# Minibinder variants against phosphoribosylaminoimidazole synthetase

The target is phosphoribosylaminoimidazole synthetase from Bacillota, possibly a single domain of it.

Target sequence: MRVKCIAINGQGLNKFTLNNLGDAVKSEYPLKKNVVYTIYGQHIYKNVLSYLIIGTYESLPSWYPAELFEVVDYQVYLEWYYSYEPSSVISALWGYKEMVLTENHHDDLIERTDEAIEVFLKRKKEIDEFIEYT

Starting binder sequence: QFLTPEERQAIVAQVQALQKRFVEAARAVDLEKAGALHDQIMSVQSPLWEDFVKQKEAEEKAEKGQ

The two are predicted to dock like this:
């Protein structure tokens, strides 16, 4: 799935998102308006949907509120896993196998461990190639 | 053995329509509906994924056979 950035200012997010994300809201995100990004994962964190995206000024992915984007391509994914934990801070998670099924991968990718980076880059290549196939 | 371009695009169109509904449900935090739509999407797109794997395998054989 590909999304176009429509906002980079976190203070423009809706009231529900601002209240739920609190201090995680940034005044400016490292994104460019009108640029299209590929999504490598989705999660619901504190009842806010976010996308895993490599921003314009990044070499590795970060989680961004879905409200910053408009969906412009509903491309199919490779085999996509799902977990649902309604009592958890991360109540839902979608992505490649290790994102969902490997206990520490989600957090290790945020922390930039070498193993998590290697796994992510492998899955990124597969996702990008499948998008080109379709 | 391979999907035709028409067969592939028909499946892609089905998946894209379901993905639109999935995005709406996920943004609303309707987790039961989002989960059900996820399962439908995986079921509908499985022939695309199988065809993609076959094409990659054929490309690898052609590369080695040259």
């Amino acid at each position: 799935m590909r999304v176009k950035c429509i906002a980079i200012n976190g203070q423009g997010l809706n009231k529900f998102t601002l209240n739920n994300l609190g201090d995680a809201v940034k005044s400016e995100y490292p994104l460019k308006k009108n640029v299209v990004y590929t999504i490598y994962g989705q999660h619901i964190y504190k009842n806010v949907l976010s996308y895993l995206i490599i921003g314009t000024y990044e070499s590795l992915p970060s989680w961004y509120p879905a409200e910053l984007f408009e969906v412009v391509d509903y491309q199919v994914y490779l085999e996509w896993y799902y977990s649902y934990e309604p009592s958890s801070v991360i109540s839902a998670l979608w992505g490649y196998k290790e994102m969902v099924l490997t206990e520490n991968h989600h957090d290790d990718l945020i922390e930039r461990t070498d193993e998590a980076i290697e796994v992510f880059l492998k899955r990124k290549k597969e996702i990008d190639e499948f998008i080109e196939y379709t | 053995q391979f999907l035709t371009p028409e067969e592939r695009q028909a499946i892609v169109a089905q998946v894209q329509a379901l993905q639109k509904r999935f995005v709406e449900a996920a943004r609303a935090v309707d987790l039961e509906k989002a989960g059900a739509l996820h399962d439908q999407i995986m079921s509908v797109q499985s022939p695309l994924w199988e065809d993609f794997v076959k094409q990659k395998e054929a490309e690898e054989k052609a590369e080695k056979g040259q």

All structures and binding effects described here are predicted by a model, and none is an experimental observation.

## Helix 1 and the target's Tyr133 and Tyr74

Q: What does p.Arg8Val, near the start of the binder's first helix, do?

A: It is predicted to be advantageous, and this mutant becomes the parent, the design on which further substitutions are made and judged. Arg8 lies against target Tyr133 and hydrogen-bonds to its backbone, while valine only grazes it. That loss does not explain the gain, though new contacts from binder Gln19 and Ile41 to target Val76 may contribute.

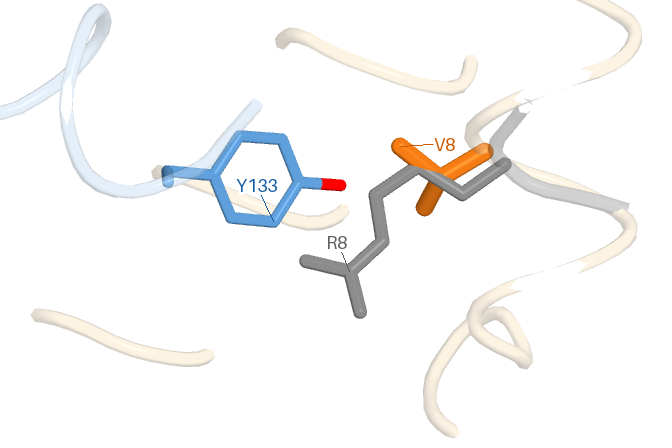
Close-up of p.Arg8Val beside target Tyr133, with the old side chain gray, the new one orange and target residues blue. Throughout, dashed lines are the polar contacts of just the one model drawn; the text goes by what most predictions agree on, which may be fewer bonds.

Q: How does p.Gln19Gly, midway along helix 1, fare?

A: It is tolerated, with no clear change, and the parent stays. Gln19 rests against target Met1, Tyr74 and Val76, whereas glycine hardly reaches Tyr74. The glutamine's contacts appear to bring little net benefit in this setting.

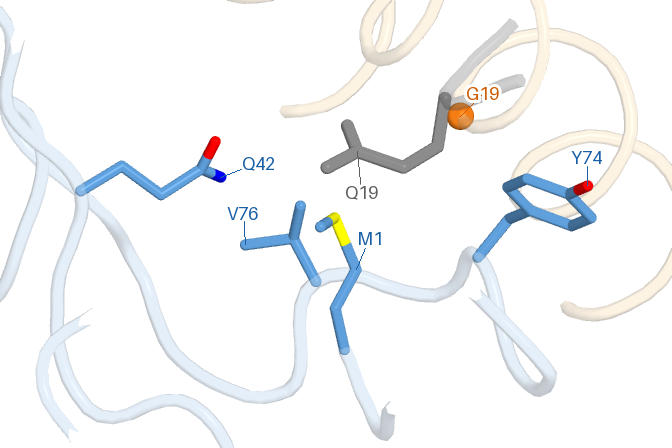
The p.Gln19Gly site with target Met1, Gln42, Tyr74 and Val76.

## Around the target's Leu78 and Phe130

Q: What follows from p.Met42Val/p.Phe52Lys in helix 2?

A: Predicted binding is about the same, so neither substitution is kept. Met42 meets target Glu79 and Trp80, and Phe52 meets target Glu129, Phe130 and Tyr133. Valine merely brushes Trp80, and lysine brushes target Leu78. The contacts do not explain why so much packing can go at so little cost.

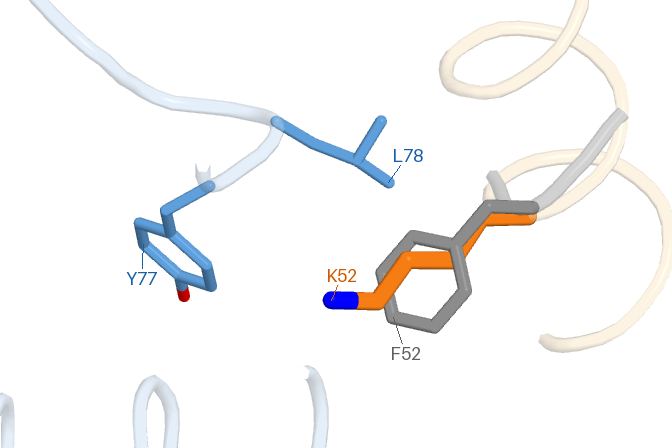
View of p.Phe52Lys with target Tyr77 and Leu78, the old binder laid onto the new pose.

Q: How does the calculation treat p.Trp49Ile in helix 2?

A: It is favored, and Ile49 enters the parent. Isoleucine keeps the tryptophan's contacts with target Leu78 and Glu79 but gives up Phe130, while binder Phe52 now reaches Leu78. A compact hydrophobic side chain may let its neighbor settle more closely around that leucine.

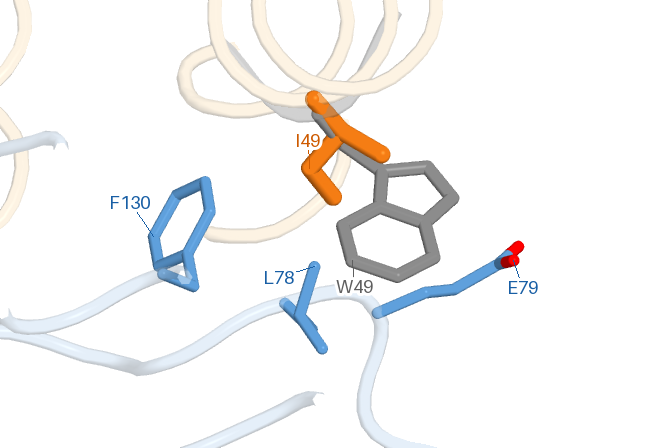
The p.Trp49Ile site with target Leu78, Glu79 and Phe130.

Q: What about p.Val15Leu/p.Arg27Gln/p.Ile49Trp, spanning both helices?

A: Predicted binding is far weaker, and the mutant is dropped. Leu15 still touches target Val76. Gln27 stays against target Leu49 but lacks the arginine's hydrogen bond to the Ala66 backbone, and binder Gln45 loses its bonds to target Gln75 and Val76. Trp49, still on target Leu78 and Glu79, undoes the previous gain and probably accounts for some of the loss.

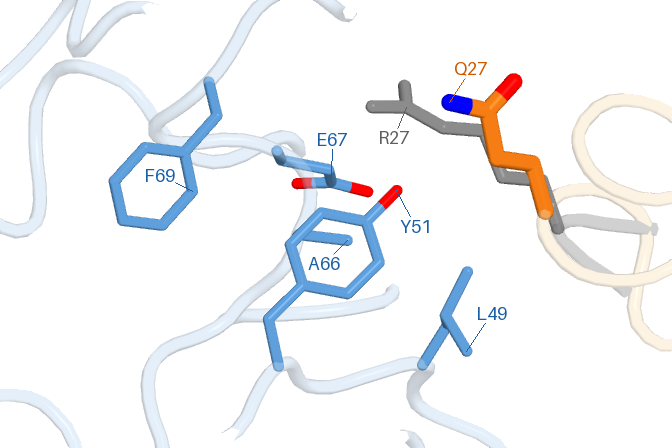
View of p.Arg27Gln among target Leu49, Tyr51, Ala66, Glu67 and Phe69.

Q: What is the effect of p.Ile41Arg/p.Leu48Arg in helix 2?

A: The pair is predicted to be damaging and is not retained. Arg41 touches target Val76 as isoleucine does. Leu48 nestles against target Phe130, Tyr133 and Thr134; arginine keeps the Phe130 contact and hydrogen-bonds to target Gln75 and Thr134. These bonds may not repay the cost of putting charges on hydrophobic surfaces, though either arginine could be responsible.

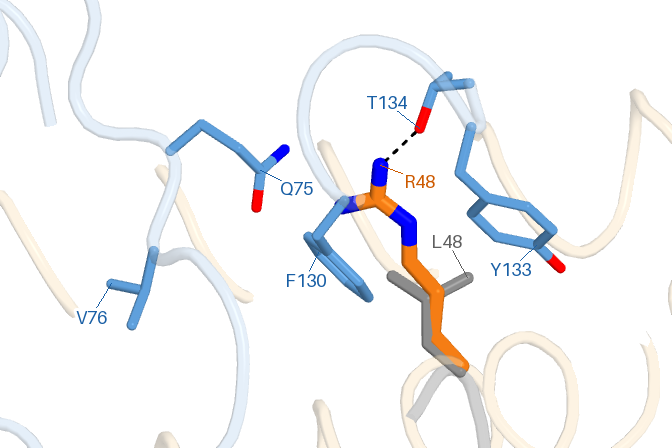
The p.Leu48Arg site with target Gln75, Val76, Phe130, Tyr133 and Thr134.

Q: How does p.Asp39Leu/p.Phe52Leu, also in helix 2, compare with the parent?

A: It is inferior by the score and is set aside. Position 39 has no lasting target contact with either side chain. Leu52 holds target Phe130 and Tyr133 but loses Leu78 and Glu129. Reduced packing is an incomplete explanation, since the mutant containing Lys52 loses more and is tolerated.

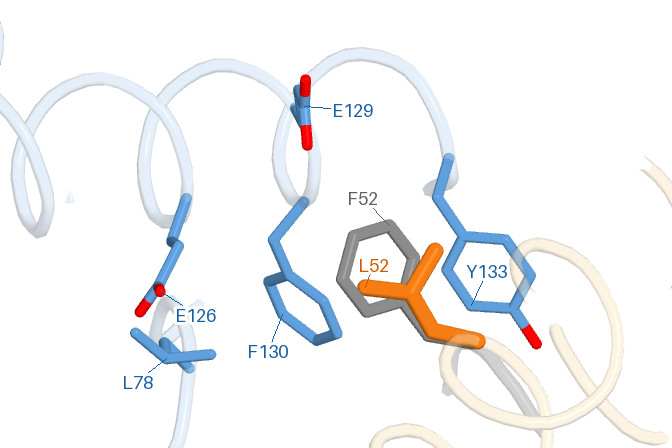
View of p.Phe52Leu with target Leu78, Glu126, Glu129, Phe130 and Tyr133.

## The target's strands and neighboring loops

Q: What happens with p.Ala26Lys/p.Leu31Phe, on either side of the binder's connecting loop?

A: The calculation disfavors it, and the parent stands. Ala26 touches target Leu49, while lysine instead reaches Trp94 and hydrogen-bonds to Gln42 of the target. Phe31 keeps the leucine's contacts with target Tyr84 and Ala92 and trades Ser91 for Ile44. Both side chains are larger, so crowding is plausible, but their effects cannot be separated.

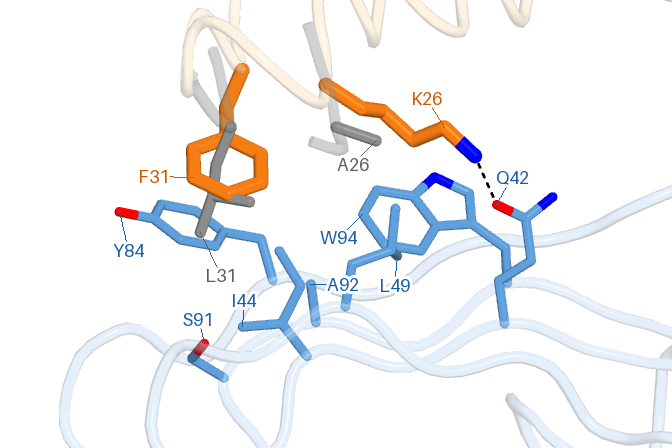
The p.Ala26Lys/p.Leu31Phe sites with target Gln42, Ile44, Leu49, Tyr84, Ser91, Ala92 and Trp94.

Q: What does p.Val8Arg/p.Gln19Gly do in helix 1?

A: Predicted binding is stronger, and both substitutions pass into the parent. Arg8 recovers its packing and backbone hydrogen bond with target Tyr133. Gly19 gives up most of the glutamine's contacts, while binder Gln16 gains hydrogen bonds to the backbone of target Tyr74 and Gln75, perhaps through a closer approach. Earlier, valine outperforms Arg8 and Gly19 alone is neutral, so the benefit seems to depend on the combination or on the surrounding sequence, which now includes Ile49.

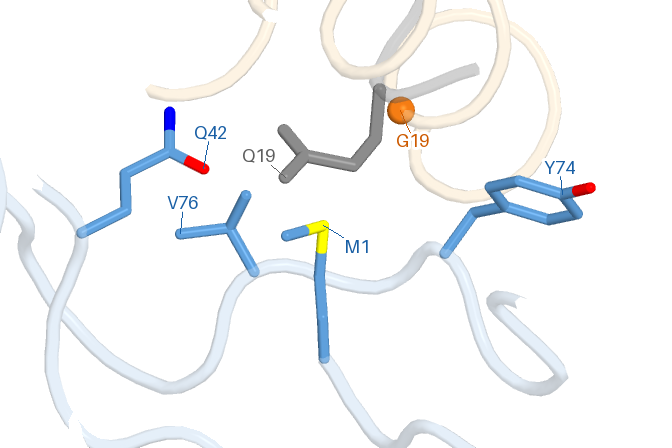
View of p.Gln19Gly beside target Met1, Gln42, Tyr74 and Val76.

Q: How does p.Lys20Arg/p.Arg27Lys/p.His38Phe fare?

A: It is tolerated but not adopted. In helix 1, Arg20 adds a hydrogen bond to target Tyr74, and Lys27 keeps target Leu49 while losing bonds to the Ala66 and Phe69 backbone. In helix 2, Phe38 retains the histidine's aromatic partners, target Trp80, Tyr81, Tyr82 and Trp94, and adds Val76, but its ring cannot hydrogen-bond to the Trp80 backbone. Gains and losses may cancel.

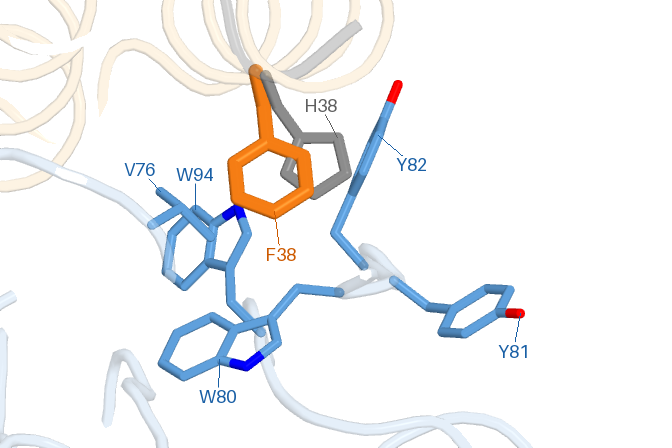
The p.His38Phe site with target Val76, Trp80, Tyr81, Tyr82 and Trp94.

Q: What comes of p.Gln45Asn/p.Val53Tyr in helix 2?

A: The mutant is about level by the score, leaving the parent unchanged. Gln45 hydrogen-bonds to the backbone of target Val76 and Leu78, and the shorter asparagine keeps only the Val76 bond. Tyr53 reaches Leu78 from a position where valine has no stable contact, possibly offsetting that loss.

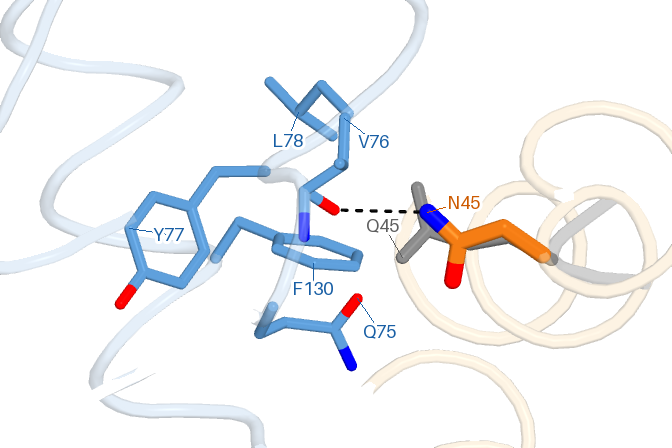
View of p.Gln45Asn with target Gln75, Val76, Tyr77, Leu78 and Phe130.

Q: What is predicted for p.Arg27Gly at the end of helix 1?

A: Predicted binding is weaker, so Arg27 stays. Glycine loses the hydrogen bonds to the backbone of target Ala66 and Phe69 and nearly all contact with target Leu49. The tolerated mutant containing Lys27 also lacks those bonds, which suggests that the Leu49 packing, or glycine's poor support for a helix, matters more.

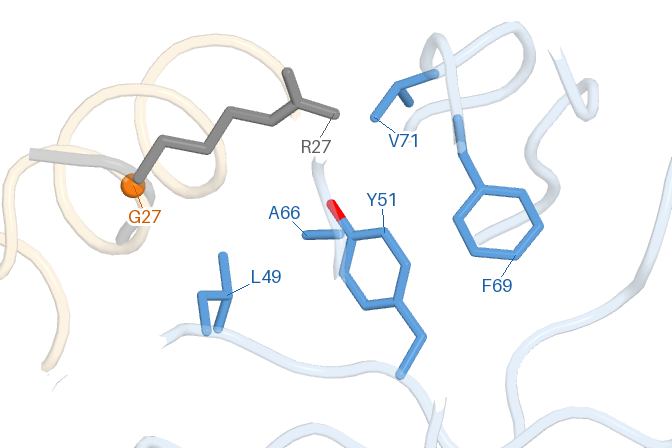
The p.Arg27Gly site with target Leu49, Tyr51, Ala66, Phe69 and Val71.

Q: And p.Gly19Gln/p.His38Phe, with one substitution in each helix?

A: It is disfavored by the calculation and is not carried forward. Gln19 makes fuller contact with target Tyr74, but binder Gln16 loses its hydrogen bond to target Asp73. Phe38 again keeps the aromatic contacts without the bond to the target's Trp80 backbone. Either polar loss could contribute.

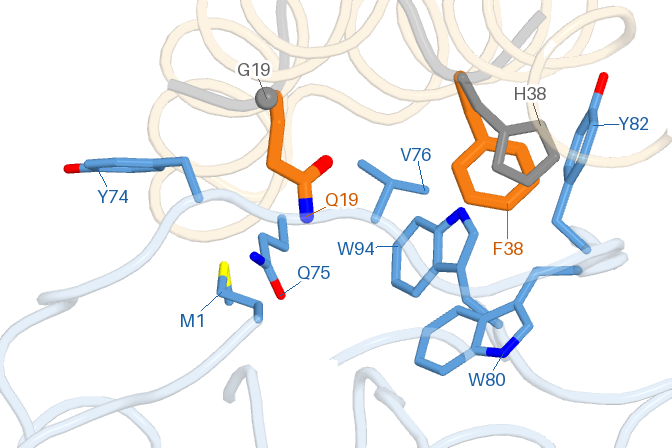
The p.Gly19Gln/p.His38Phe sites with target Met1, Tyr74, Gln75, Val76, Trp80, Tyr82 and Trp94.

## Along helix 1 to the connecting loop

Q: How does p.Arg8Lys compare with the parent?

A: Predicted binding is essentially unchanged, and arginine is retained. Lysine reproduces both the packing against target Tyr133 and the hydrogen bond to its backbone. Either long, positively charged side chain seems able to fill this role.

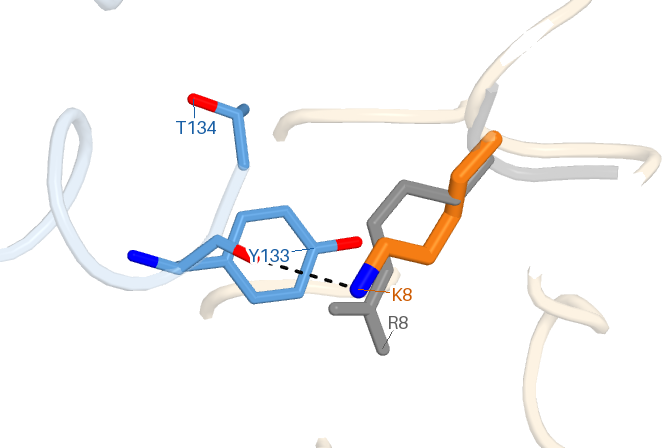
View of p.Arg8Lys beside target Tyr133 and Thr134.

Q: What does p.Phe22Met/p.Leu31Lys do?

A: It is predicted to be damaging and is discarded. Phe22 in helix 1 sits against target Gln42, Val76, Trp80 and Trp94, a patch that methionine only skims. Lys31 keeps target Tyr84 and Ala92, loses Trp94 and adds contacts that include hydrogen bonds to target Asn47 and Ser91. New polar bonds may be poor compensation for hydrophobic packing here, although neither substitution is tested alone.

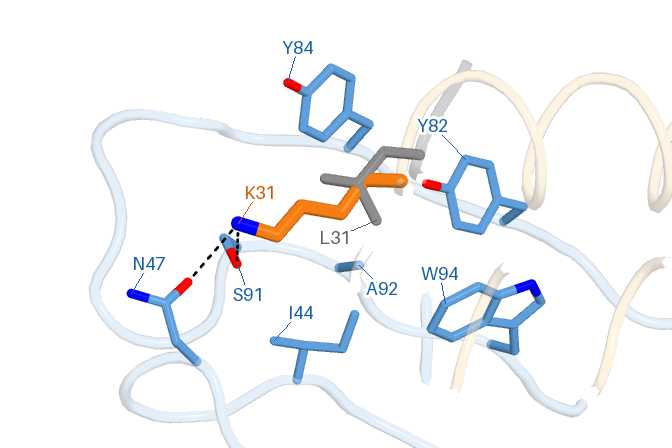
The p.Leu31Lys site with target Ile44, Asn47, Tyr82, Tyr84, Ser91, Ala92 and Trp94.

Q: What is the result of p.Gly19Val?

A: It is inferior by the score, so Gly19 remains. Valine presses against target Tyr74 and Val76, where glycine makes almost no contact. However, binder Gln16 loses its hydrogen bonds to target Asp73 and the backbone of Tyr74 and Gln75. The branched side chain may hold the helix away from this loop.

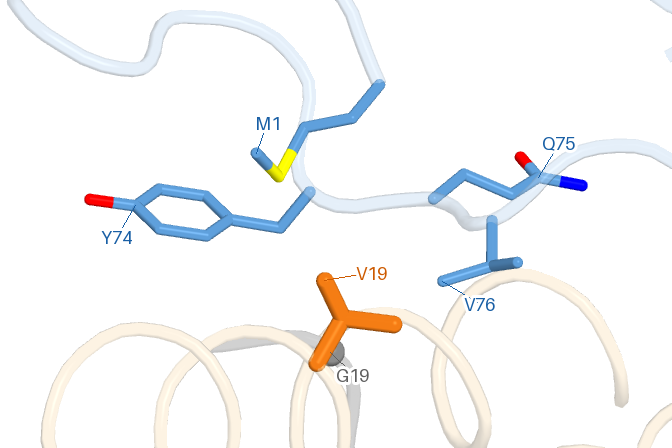
View of p.Gly19Val with target Met1, Tyr74, Gln75 and Val76.

## The binding face of both helices

Q: How does p.Ala17Pro/p.Arg27Glu/p.Gln45Asn fare?

A: It is superior by the score, and all three substitutions join the parent. Position 17 has no persistent target contact before or after. Glu27 keeps target Leu49 without the arginine's backbone bonds. Asn45 keeps the bond to the target's Val76 backbone and exchanges the Leu78 bond for one to Gln75. Binder Ala26, Val29 and Leu48 gain contacts with target Trp94, Asn47 and Thr134, respectively. Proline can bend a helix and might adjust the fit, but no single substitution can be credited.

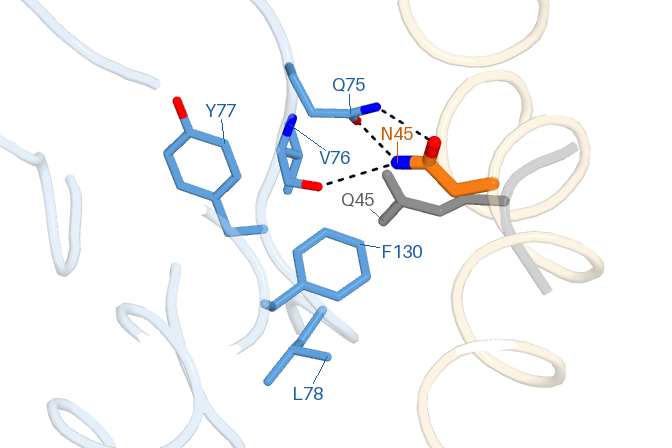
The p.Gln45Asn site among target Gln75, Val76, Tyr77, Leu78 and Phe130.

Q: What follows from p.Gln55Lys, farther along helix 2?

A: It is tolerated, and the parent keeps Gln55. Both side chains lean on target Tyr133, probably through their methylene groups, and the added charge finds no salt-bridge partner.

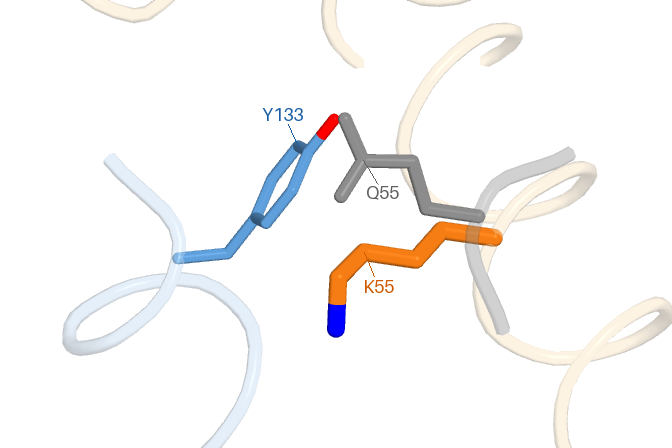
View of p.Gln55Lys beside target Tyr133.

Q: What is the effect of p.Ala34Leu, early in helix 2?

A: Predicted binding is weaker, and alanine stays. Ala34 lightly touches target Tyr84 and Trp94. Leucine sits more firmly on Trp94, but binder Ala26 loses that same partner, Glu27 leaves target Leu49, and the backbone of binder Leu31 loses its hydrogen bond to target Tyr84. The extra bulk seems to displace its neighbors.

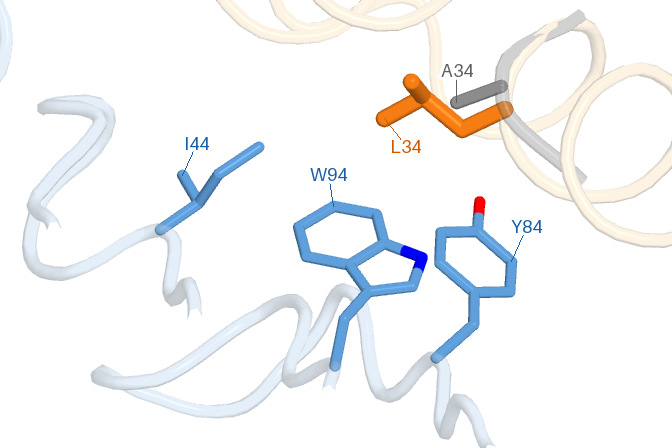
The p.Ala34Leu site with target Ile44, Tyr84 and Trp94.

## The whole interface

The best design overall is p.Ala17Pro/p.Gln19Gly/p.Arg27Glu/p.Gln45Asn/p.Trp49Ile, with position 8 back at its original arginine. Its predicted binding is far stronger than that of the starting binder, and its interface is modelled with confidence.

Final binder sequence: QFLTPEERQAIVAQVQPLGKRFVEAAEAVDLEKAGALHDQIMSVNSPLIEDFVKQKEAEEKAEKGQ

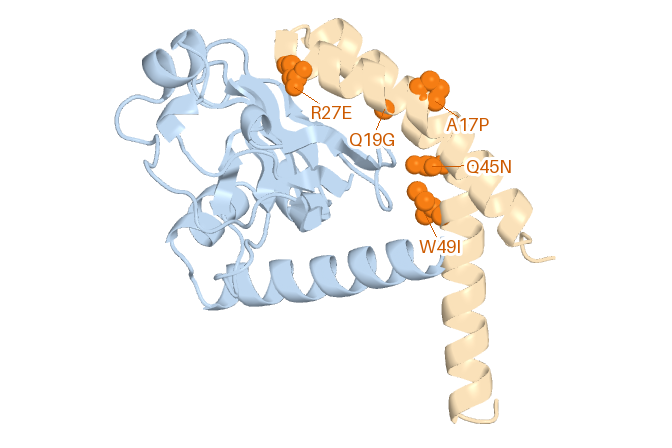
The final complex, with the target pale blue, the binder pale orange and side chains that differ from the start as orange spheres.

The predictions favor hydrophobic packing in two regions. Binder Leu48, Ile49 and Phe52 cover target Leu78, Phe130 and Tyr133, with isoleucine preferred over tryptophan at 49 and mixed evidence on the need for a ring at 52. Binder Phe22, Ala26, Leu31 and His38 cover the target's strands around Tyr82, Tyr84 and Trp94, though these positions are varied only in combinations.

Between these regions, the favored design uses the amide side chains of Gln16 and Asn45 to hydrogen-bond to the target from Asp73 to Val76, and glycine at binder position 19 appears to leave room for this. Arginine and lysine serve about equally at position 8. Position 27 seems to need a side chain that reaches target Leu49, without requiring a positive charge.

The predictions argue against valine at binder position 19, leucine at 34 and glycine at 27. Less directly, they discourage the paired substitutions that bring charge or bulk to 26 and 31 or to 41 and 48, and the exchange of Phe22 and Leu31 for methionine and lysine. On this target, a larger side chain tends to be disfavored when its new contacts come at the expense of those its neighbors already make.